The target is a bacterial protein of the flavin reductase family, or possibly one domain of it, and the binder is a 92-residue helical miniprotein.

Target sequence: MALNEGPFHSHDFTKLSVRDAYRILVASIVPRPIAFVSTVDENGVTNLAPFSFFNGVSSNPTCIVFSCSRMPDGSKKDTLRNIEATGEFVVNTSEEAIAEEVNAASAAYPHGVSEFAIVGLTPLASTWVRPPRVAESAIHMECRLEKIVEIGEDSPGGSSLIIGRVLGMHVADRVLAEGEIRYEKLKPVARLGRDEWLRGGEVFRLRRPQIAAHDLPADRPSEKK

Starting binder: FLSVKELVELMEEVFKLYKKTNELVYLYAVLILYRRISLREAKKEDFRKALKVLKKVLKELKKRRKENPTEEVNELFERAKRSIKNAKKKLS

In silico complex, binder last:
Amino acid sequence: MALNEGPFHSHDFTKLSVRDAYRILVASIVPRPIAFVSTVDENGVTNLAPFSFFNGVSSNPTCIVFSCSRMPDGSKKDTLRNIEATGEFVVNTSEEAIAEEVNAASAAYPHGVSEFAIVGLTPLASTWVRPPRVAESAIHMECRLEKIVEIGEDSPGGSSLIIGRVLGMHVADRVLAEGEIRYEKLKPVARLGRDEWLRGGEVFRLRRPQIAAHDLPADRPSEKK
Amino acid sequence: FLSVKELVELMEEVFKLYKKTNELVYLYAVLILYRRISLREAKKEDFRKALKVLKKVLKELKKRRKENPTEEVNELFERAKRSIKNAKKKLS
């Protein structure tokens, strides 16, 4: 064990295998929210898969991002193929009640039916895009593709960073109180390292520091008229 | 939402996919489908049909466990046993 380096243990990523780098990375970026992404191909066949390299990006325009890594053989996942072909997808929230189905949807299914059918989740028609929503999920973000950024195009291990513009959002009444989404009602799950997941957590408040930018001196002359 | 009857039909269909492909992941998927059923109130007939499929899953897992007792196979085997116990309790 390399634990004798004072207060820190250092990792040189230029010397790590892809596998070891990944294991350290996902253990260090925690807890990760999960984008449970539904898509549809040009023939109407639905797809559903989770991605934990996921975050909000912008509010003007409203955009989210997730990373879709290559398969071990270097090929593109169906999620990415469908988004490239249609420009549309839905991000569904991953909650305690369906965590096992979310996890099961991540498996490689060599043949057959949509993951909706395989894991027993209910497709619900969308308003703004063609891919269905997950009825069991409380929040649905219907997205149009904004941009794809290719990262590490050498296979395997390359990824496509998928940026989506949120066209509309559905929020189930069961997670609302006083018009606000409530964490304790939503009960989202998140990824930790390896096969560890996080549910629930202590919520505490910190007020944001306030700087009154409109009170800062302006660089224009003041007139007393 | 999918009905219990529809979920039982999916269990049967996914088990057929297992028989065509011999892929362990489909036995796992059948057990996940049963989880959806186990959370629901349903007719005893539906639990009887689900139990029938679960017994087939256990039989296949016993065979694989004897041939190649990997950790994954052992975990699914134990899950299949718990699912069967649950289904029998729903029928009692």

The target's site combines an acidic group (Glu100, Glu101, Glu136), a mostly nonpolar stretch from Ala117 to Thr122, and a loop bearing Tyr109 and Pro110. All structures and changes in binding described here come from prediction, with nothing measured. The starting binder is the first lead, and each round is compared with the current lead.

Round 1 makes the binder edits Leu2→Val + Arg36→Gln + Arg79→Gly. Leu2 rests against the target's Gly120, Arg36 forms salt bridges with Glu101 and Glu136, and Arg79 pairs with Glu100. The combination is predicted to be very harmful. Gln36 hydrogen-bonds to the target backbone at Val119 and Gly120, but the salt bridges from both edited arginines disappear, and Val2 loses Gly120. Neutral hydrogen bonds probably cannot replace charge pairing here.

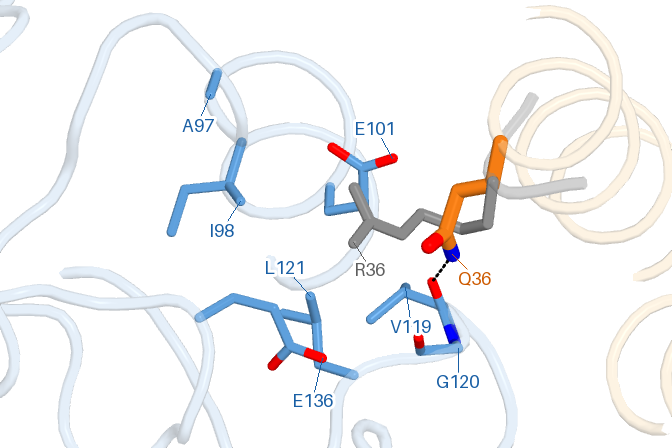
Arg36→Gln near Glu101, Gly120 and Glu136, with the old side chain gray, the new one orange and target residues blue. Only one of the repeated predictions is pictured each time, with dashes for its possible hydrogen bonds; the discussion ignores those that don't recur across predictions.

Round 2 tries Ala29→Glu + Arg35→Tyr in the binder's second helix. Ala29 grazes the target's Ile118, while Arg35 pairs with Glu100 and Glu101 and hydrogen-bonds to the Ala97 backbone. This variant scores far below the current lead and has no reliable placement on the target. Removing a positive charge and adding a negative one plausibly clashes with the acidic site.

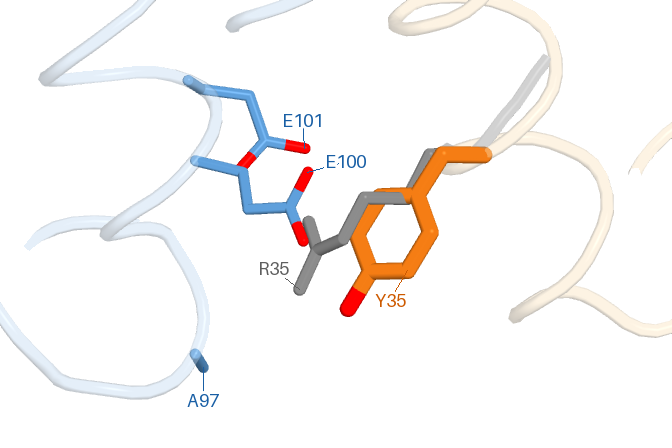
Arg35→Tyr beside Ala97, Glu100 and Glu101, with the variant overlaid on the earlier design's pose.

Round 3 brings Leu10→Ile + Glu23→Leu + Arg36→Ala. Leu10 lies against the target's Ala117, Glu23 has no lasting partner, and Arg36 bridges Glu101 and Glu136. The set is predicted to be strongly harmful. Leu23 picks up Pro110, but Ile10 only brushes Ala117, Ala36 cannot form salt bridges, and the binder's Arg35 lets go of Ala97. The lost charge is the likeliest cause.

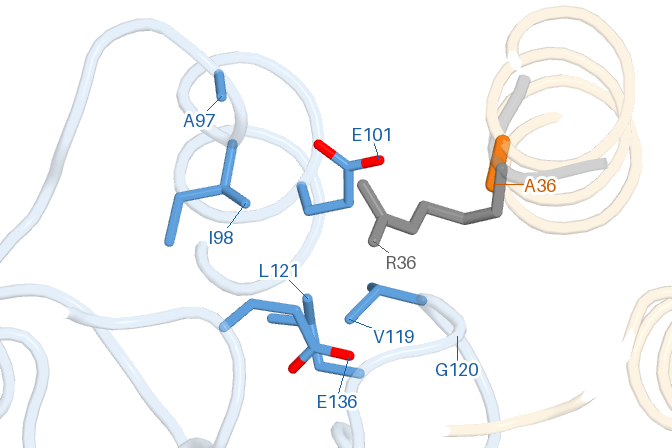
Arg36→Ala among the target's Glu101, Val119 and Glu136.

Round 4 pairs Leu2→Ala + Glu23→Asp. Leu2 covers the target's Gly120 and makes a backbone hydrogen bond to Thr122, while Glu23 is unengaged. The result scores below the current lead. Asp23 also finds no partner, and Ala2 keeps just a faint touch on Thr122, suggesting that a longer side chain helps seat the binder's N-terminus.

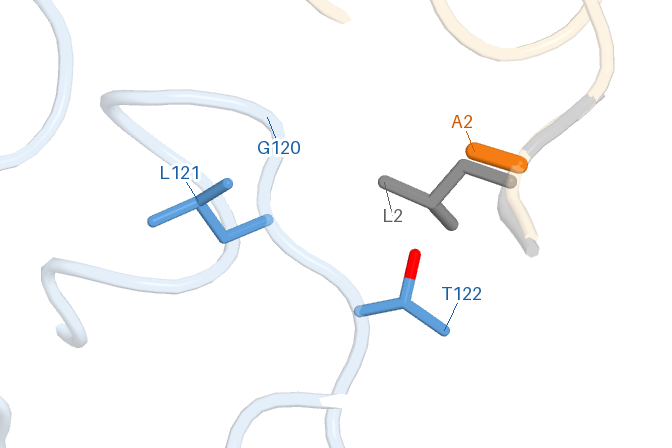
Leu2→Ala next to Gly120, Leu121 and Thr122.

Round 5 combines Thr21→Ile + Arg35→Gln + Arg36→Glu. Thr21 makes no consistent contact, and the two arginines engage the target's glutamates. The edits are predicted to be very harmful, leaving the binding arrangement uncertain. Glu36 would face the acids that arginine attracted, so repulsion probably compounds the lost salt bridges.

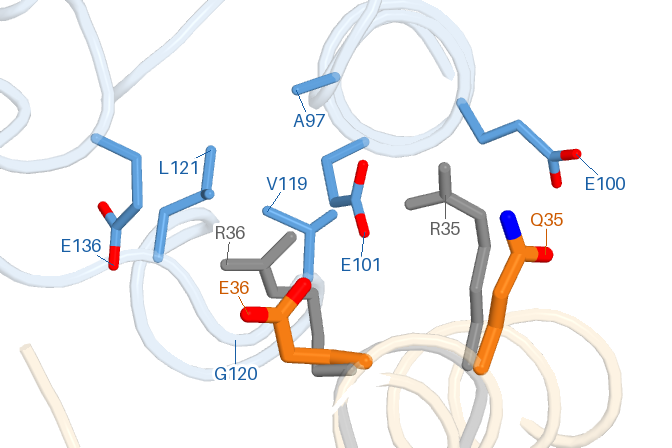
Arg35→Gln and Arg36→Glu near Glu100, Glu101 and Glu136, overlaid on the earlier design's pose.

In round 6 the edits are Leu7→Ser + Val25→Trp, whose old side chains meet the target's Gly120 and Tyr109, respectively. The pair scores far below the current lead. Ser7 loses contact, Trp25 meets Ala107 instead of Tyr109, and the binder's Leu2 releases Gly120 and Thr122. Shrinking one nonpolar contact while enlarging another may shift how the binder sits.

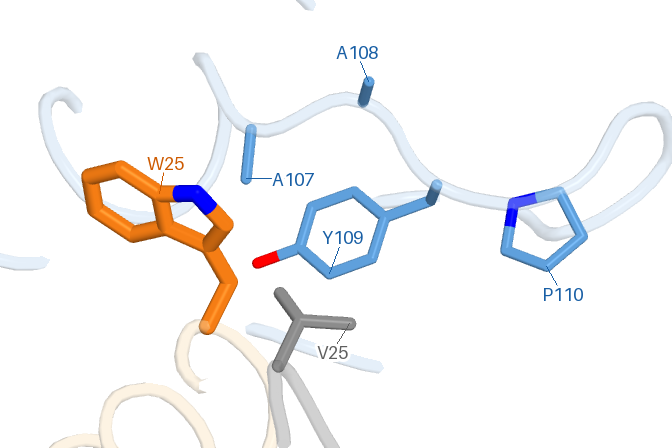
Val25→Trp by Ala107, Tyr109 and Pro110.

Round 7 tests Tyr26→Met + Tyr28→Phe + Ala29→Met. Tyr26 nestles against the target's Tyr109, Pro110 and Ile118, Tyr28 leans on Ala104, and Ala29 skims Ile118. A large drop in predicted binding follows, with no dependable model of the complex. Losing the ring at 26, losing the hydroxyl at 28 and crowding at 29 could each contribute.

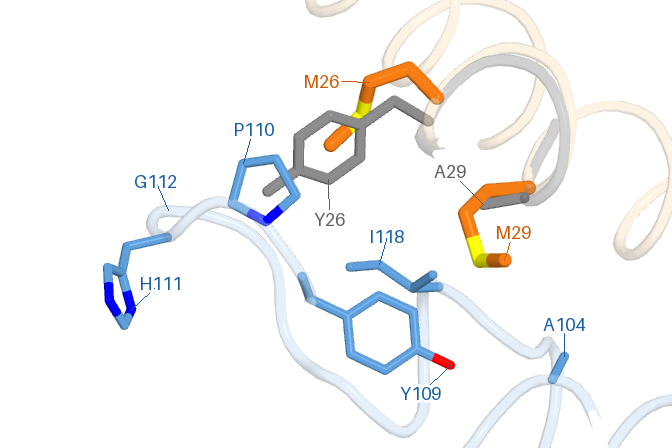
Tyr26→Met and Ala29→Met near Ala104, Tyr109, Pro110 and Ile118.

Round 8 makes Lys5→Glu + Lys89→Arg, replacing lysines that have no regular target contact. The pair is predicted to be helpful and joins the current lead. Neither new residue engages the target, so the contacts do not explain the gain.

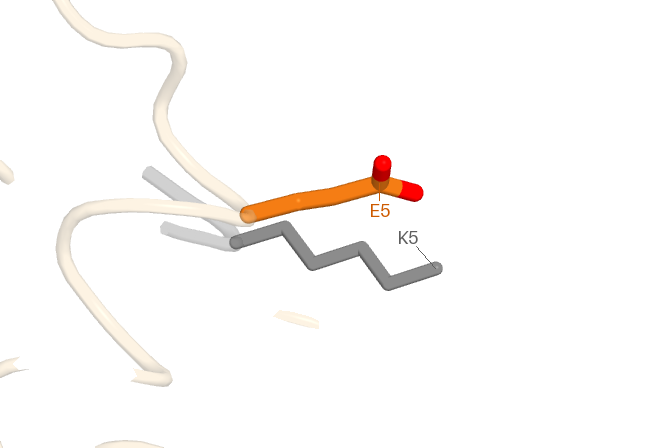
Lys5→Glu, with no target residue close enough to be drawn.

Round 9 applies Val14→Asn + Leu91→Ile. In the current lead, Val14 sits against the target's Ile118, and Leu91 lies outside the interface. The variant scores far below the lead and cannot be placed with confidence. With no usable contacts to inspect, the loss cannot be assigned to either edit.

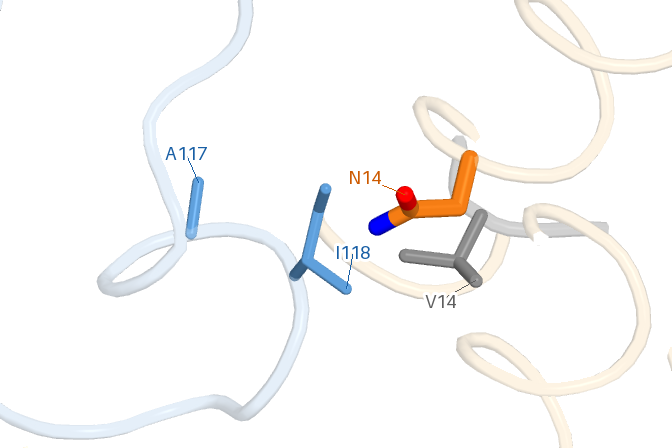
Val14→Asn beside Ala117 and Ile118.

Round 10 introduces Leu10→Asn + Tyr28→Arg + Arg36→Glu. Leu10 contacts the target's Ala117, Tyr28 lies on Ala104 and hydrogen-bonds to Asn103, and Arg36 holds Glu101, Glu136 and the Gly120 backbone. Together the edits are predicted to be severely harmful, and no trustworthy pose emerges. Charge reversal at 36 is again a suspect, though the other edits also remove nonpolar surface.

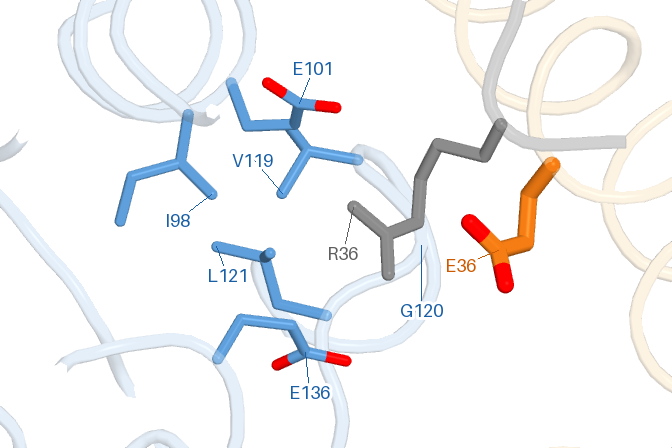
Arg36→Glu near Glu101, Gly120 and Glu136.

Round 11 uses Leu10→Val + Val14→Asn + Leu39→Glu. Leu10 and Val14 contact the target's Ala117 and Ile118, respectively, and Leu39 has no stable partner. This design scores above the current lead and replaces it. Asn14 hydrogen-bonds to the Ile118 backbone, Val10 lightly touches Ala117, Ile118 and Gly120, and Glu39 stays unengaged. The smaller residue at 10 may let the amide reach that backbone. Asn14 also appeared in round 9, so its effect seems to depend on the accompanying edits.

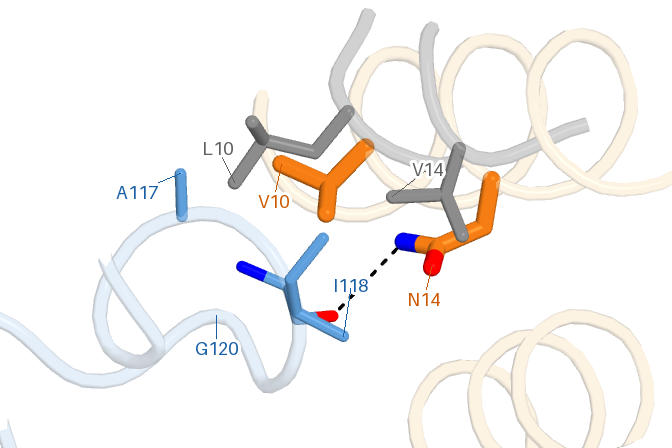
Val14→Asn and Leu10→Val alongside Ala117, Ile118 and Gly120.

Round 12 tries Phe1→Met + Asn14→Asp + Ala29→Met. Phe1 rests on the target's Ala135, Asn14 bonds to the Ile118 backbone, and Ala29 just reaches Ile118. The trio is predicted to be very harmful. Met29 spreads across Ala104, Ile118 and Val119, but Met1 leaves Ala135 and Asp14 loses the hydrogen bond. Aspartate lacks the amide's hydrogen-bond donor, which may account for part of the drop.

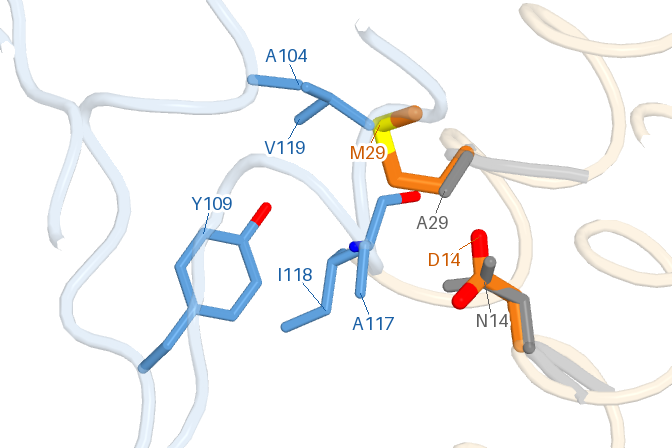
Ala29→Met and Asn14→Asp near Ala104, Ile118 and Val119.

Round 13 consists of Ala29→Phe + Ile32→Val. Ala29 sits at the edge of the target's Ile118, and Ile32 lies along Glu100 and Glu101. The design scores far below the current lead. Val32 keeps both partners and Phe29 meets Ala104, Ala107 and Ile118, yet the binder's Val25 loses Tyr109 and Tyr26 loses Ile118. The bulky ring probably pries its neighbors off the surface.

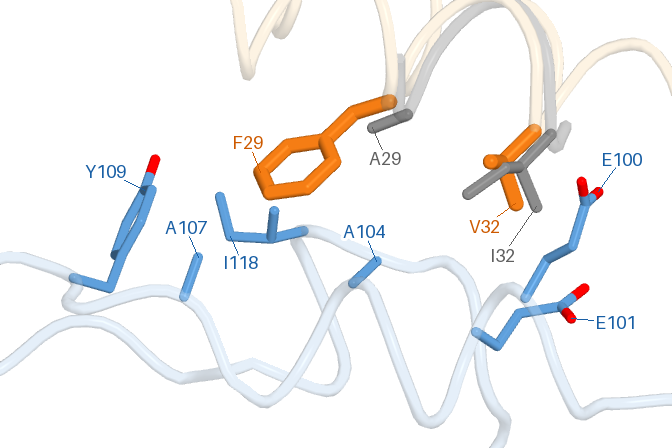
Ile32→Val and Ala29→Phe among Glu100, Glu101, Ala104 and Ile118.

Round 14 makes Phe1→Ile + Tyr26→Phe + Arg36→Tyr. Phe1 contacts the target's Ala135, Tyr26 contacts Tyr109 and Ile118, and Arg36 ties Glu101 and Glu136 to the binder while bonding to nearby backbone. The changes are predicted to be strongly harmful, and the pose is unresolved. Another loss without Arg36 supports a need for its charge, though the other edits may share the blame.

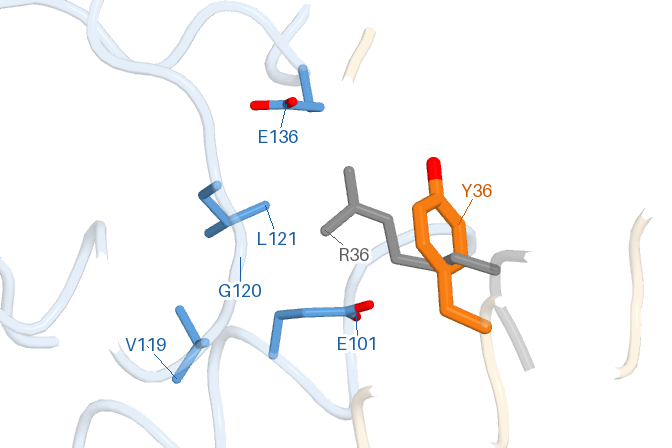
Arg36→Tyr beside Glu101, Gly120 and Glu136.

Round 15 brings Thr21→Ser + Val30→Ser + Leu33→Ala. The first two old residues have no persistent target contact, and Leu33 brushes Ile118, Val119 and Gly120. The variant scores above the current lead, and all three edits are kept. None of the new side chains engages the target, but the binder's Val10 now settles onto Gly120. Less bulk may allow a closer fit.

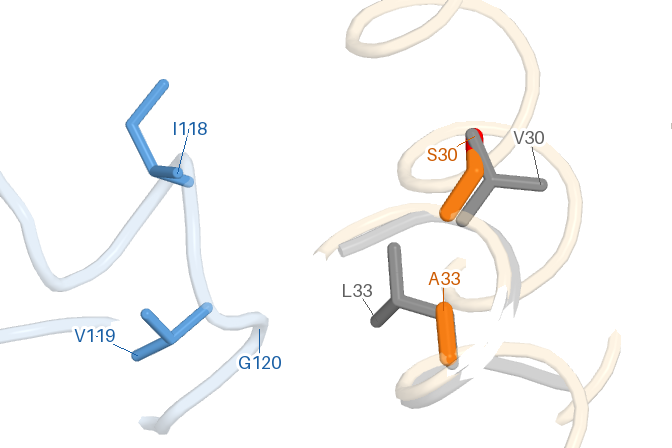
Leu33→Ala and Val30→Ser near Ile118, Val119 and Gly120.

Round 16 tests Asn14→Val + Arg35→Asn + Arg79→Lys. Asn14 bonds to the target's Ile118 backbone, Arg35 holds Ala97, Glu100 and Glu101, and Arg79 pairs with Glu100. This combination is predicted to be very harmful. Lys79 preserves its salt bridge and the binder's Tyr28 gains a hydrogen bond to Glu100, but Asn35 disengages and Val14 offers only nonpolar contact. The lost polar anchors at 35 and 14 are the probable cause.

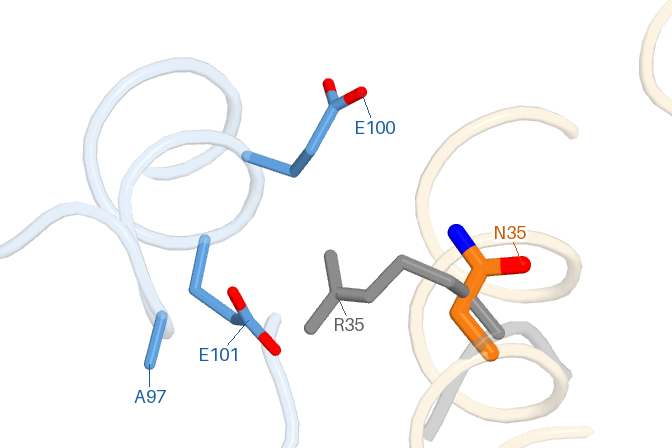
Arg35→Asn by Ala97, Glu100 and Glu101.

The best design is the one from round 15, carrying Lys5→Glu + Leu10→Val + Val14→Asn + Thr21→Ser + Val30→Ser + Leu33→Ala + Leu39→Glu + Lys89→Arg. It scores far above the start, with a confidently predicted interface.

Final binder: FLSVEELVEVMEENFKLYKKSNELVYLYASLIAYRRISEREAKKEDFRKALKVLKKVLKELKKRRKENPTEEVNELFERAKRSIKNAKRKLS

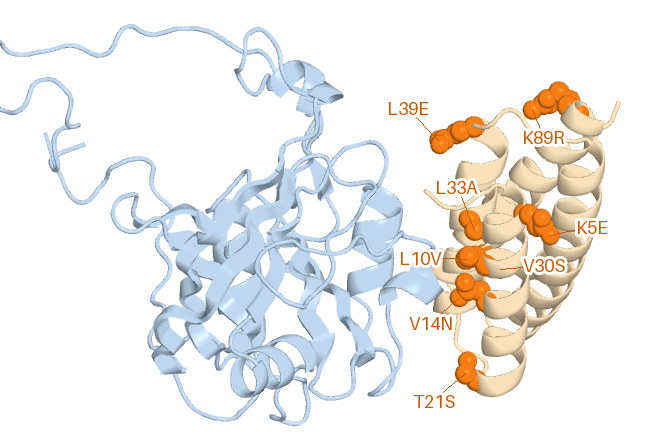
The final complex, with the target pale blue, the binder pale orange and side chains that differ from the start as orange spheres.

Because edits always came in groups, the lessons for single positions are inferences. The predictions most consistently favor arginines at binder positions 35 and 36, facing the target's Glu100, Glu101 and Glu136 and bonding to nearby backbone. A positive residue at 79 adds a salt bridge to Glu100.

Around these charges, the models favor nonpolar contact from the binder's Phe1, Leu2 and Val10 near the target's Ala135 and Gly120, Val25 and Tyr26 at Tyr109, Tyr28 at Ala104, and Ile32 along the glutamates. Asn14, in the company of Val10, supplies an amide to the Ile118 backbone. Small side chains suit positions 29 and 33. The predictions argue against neutral or acidic residues at 35 and 36, bulk at 25 or 29, and shortening Leu2 or Leu7.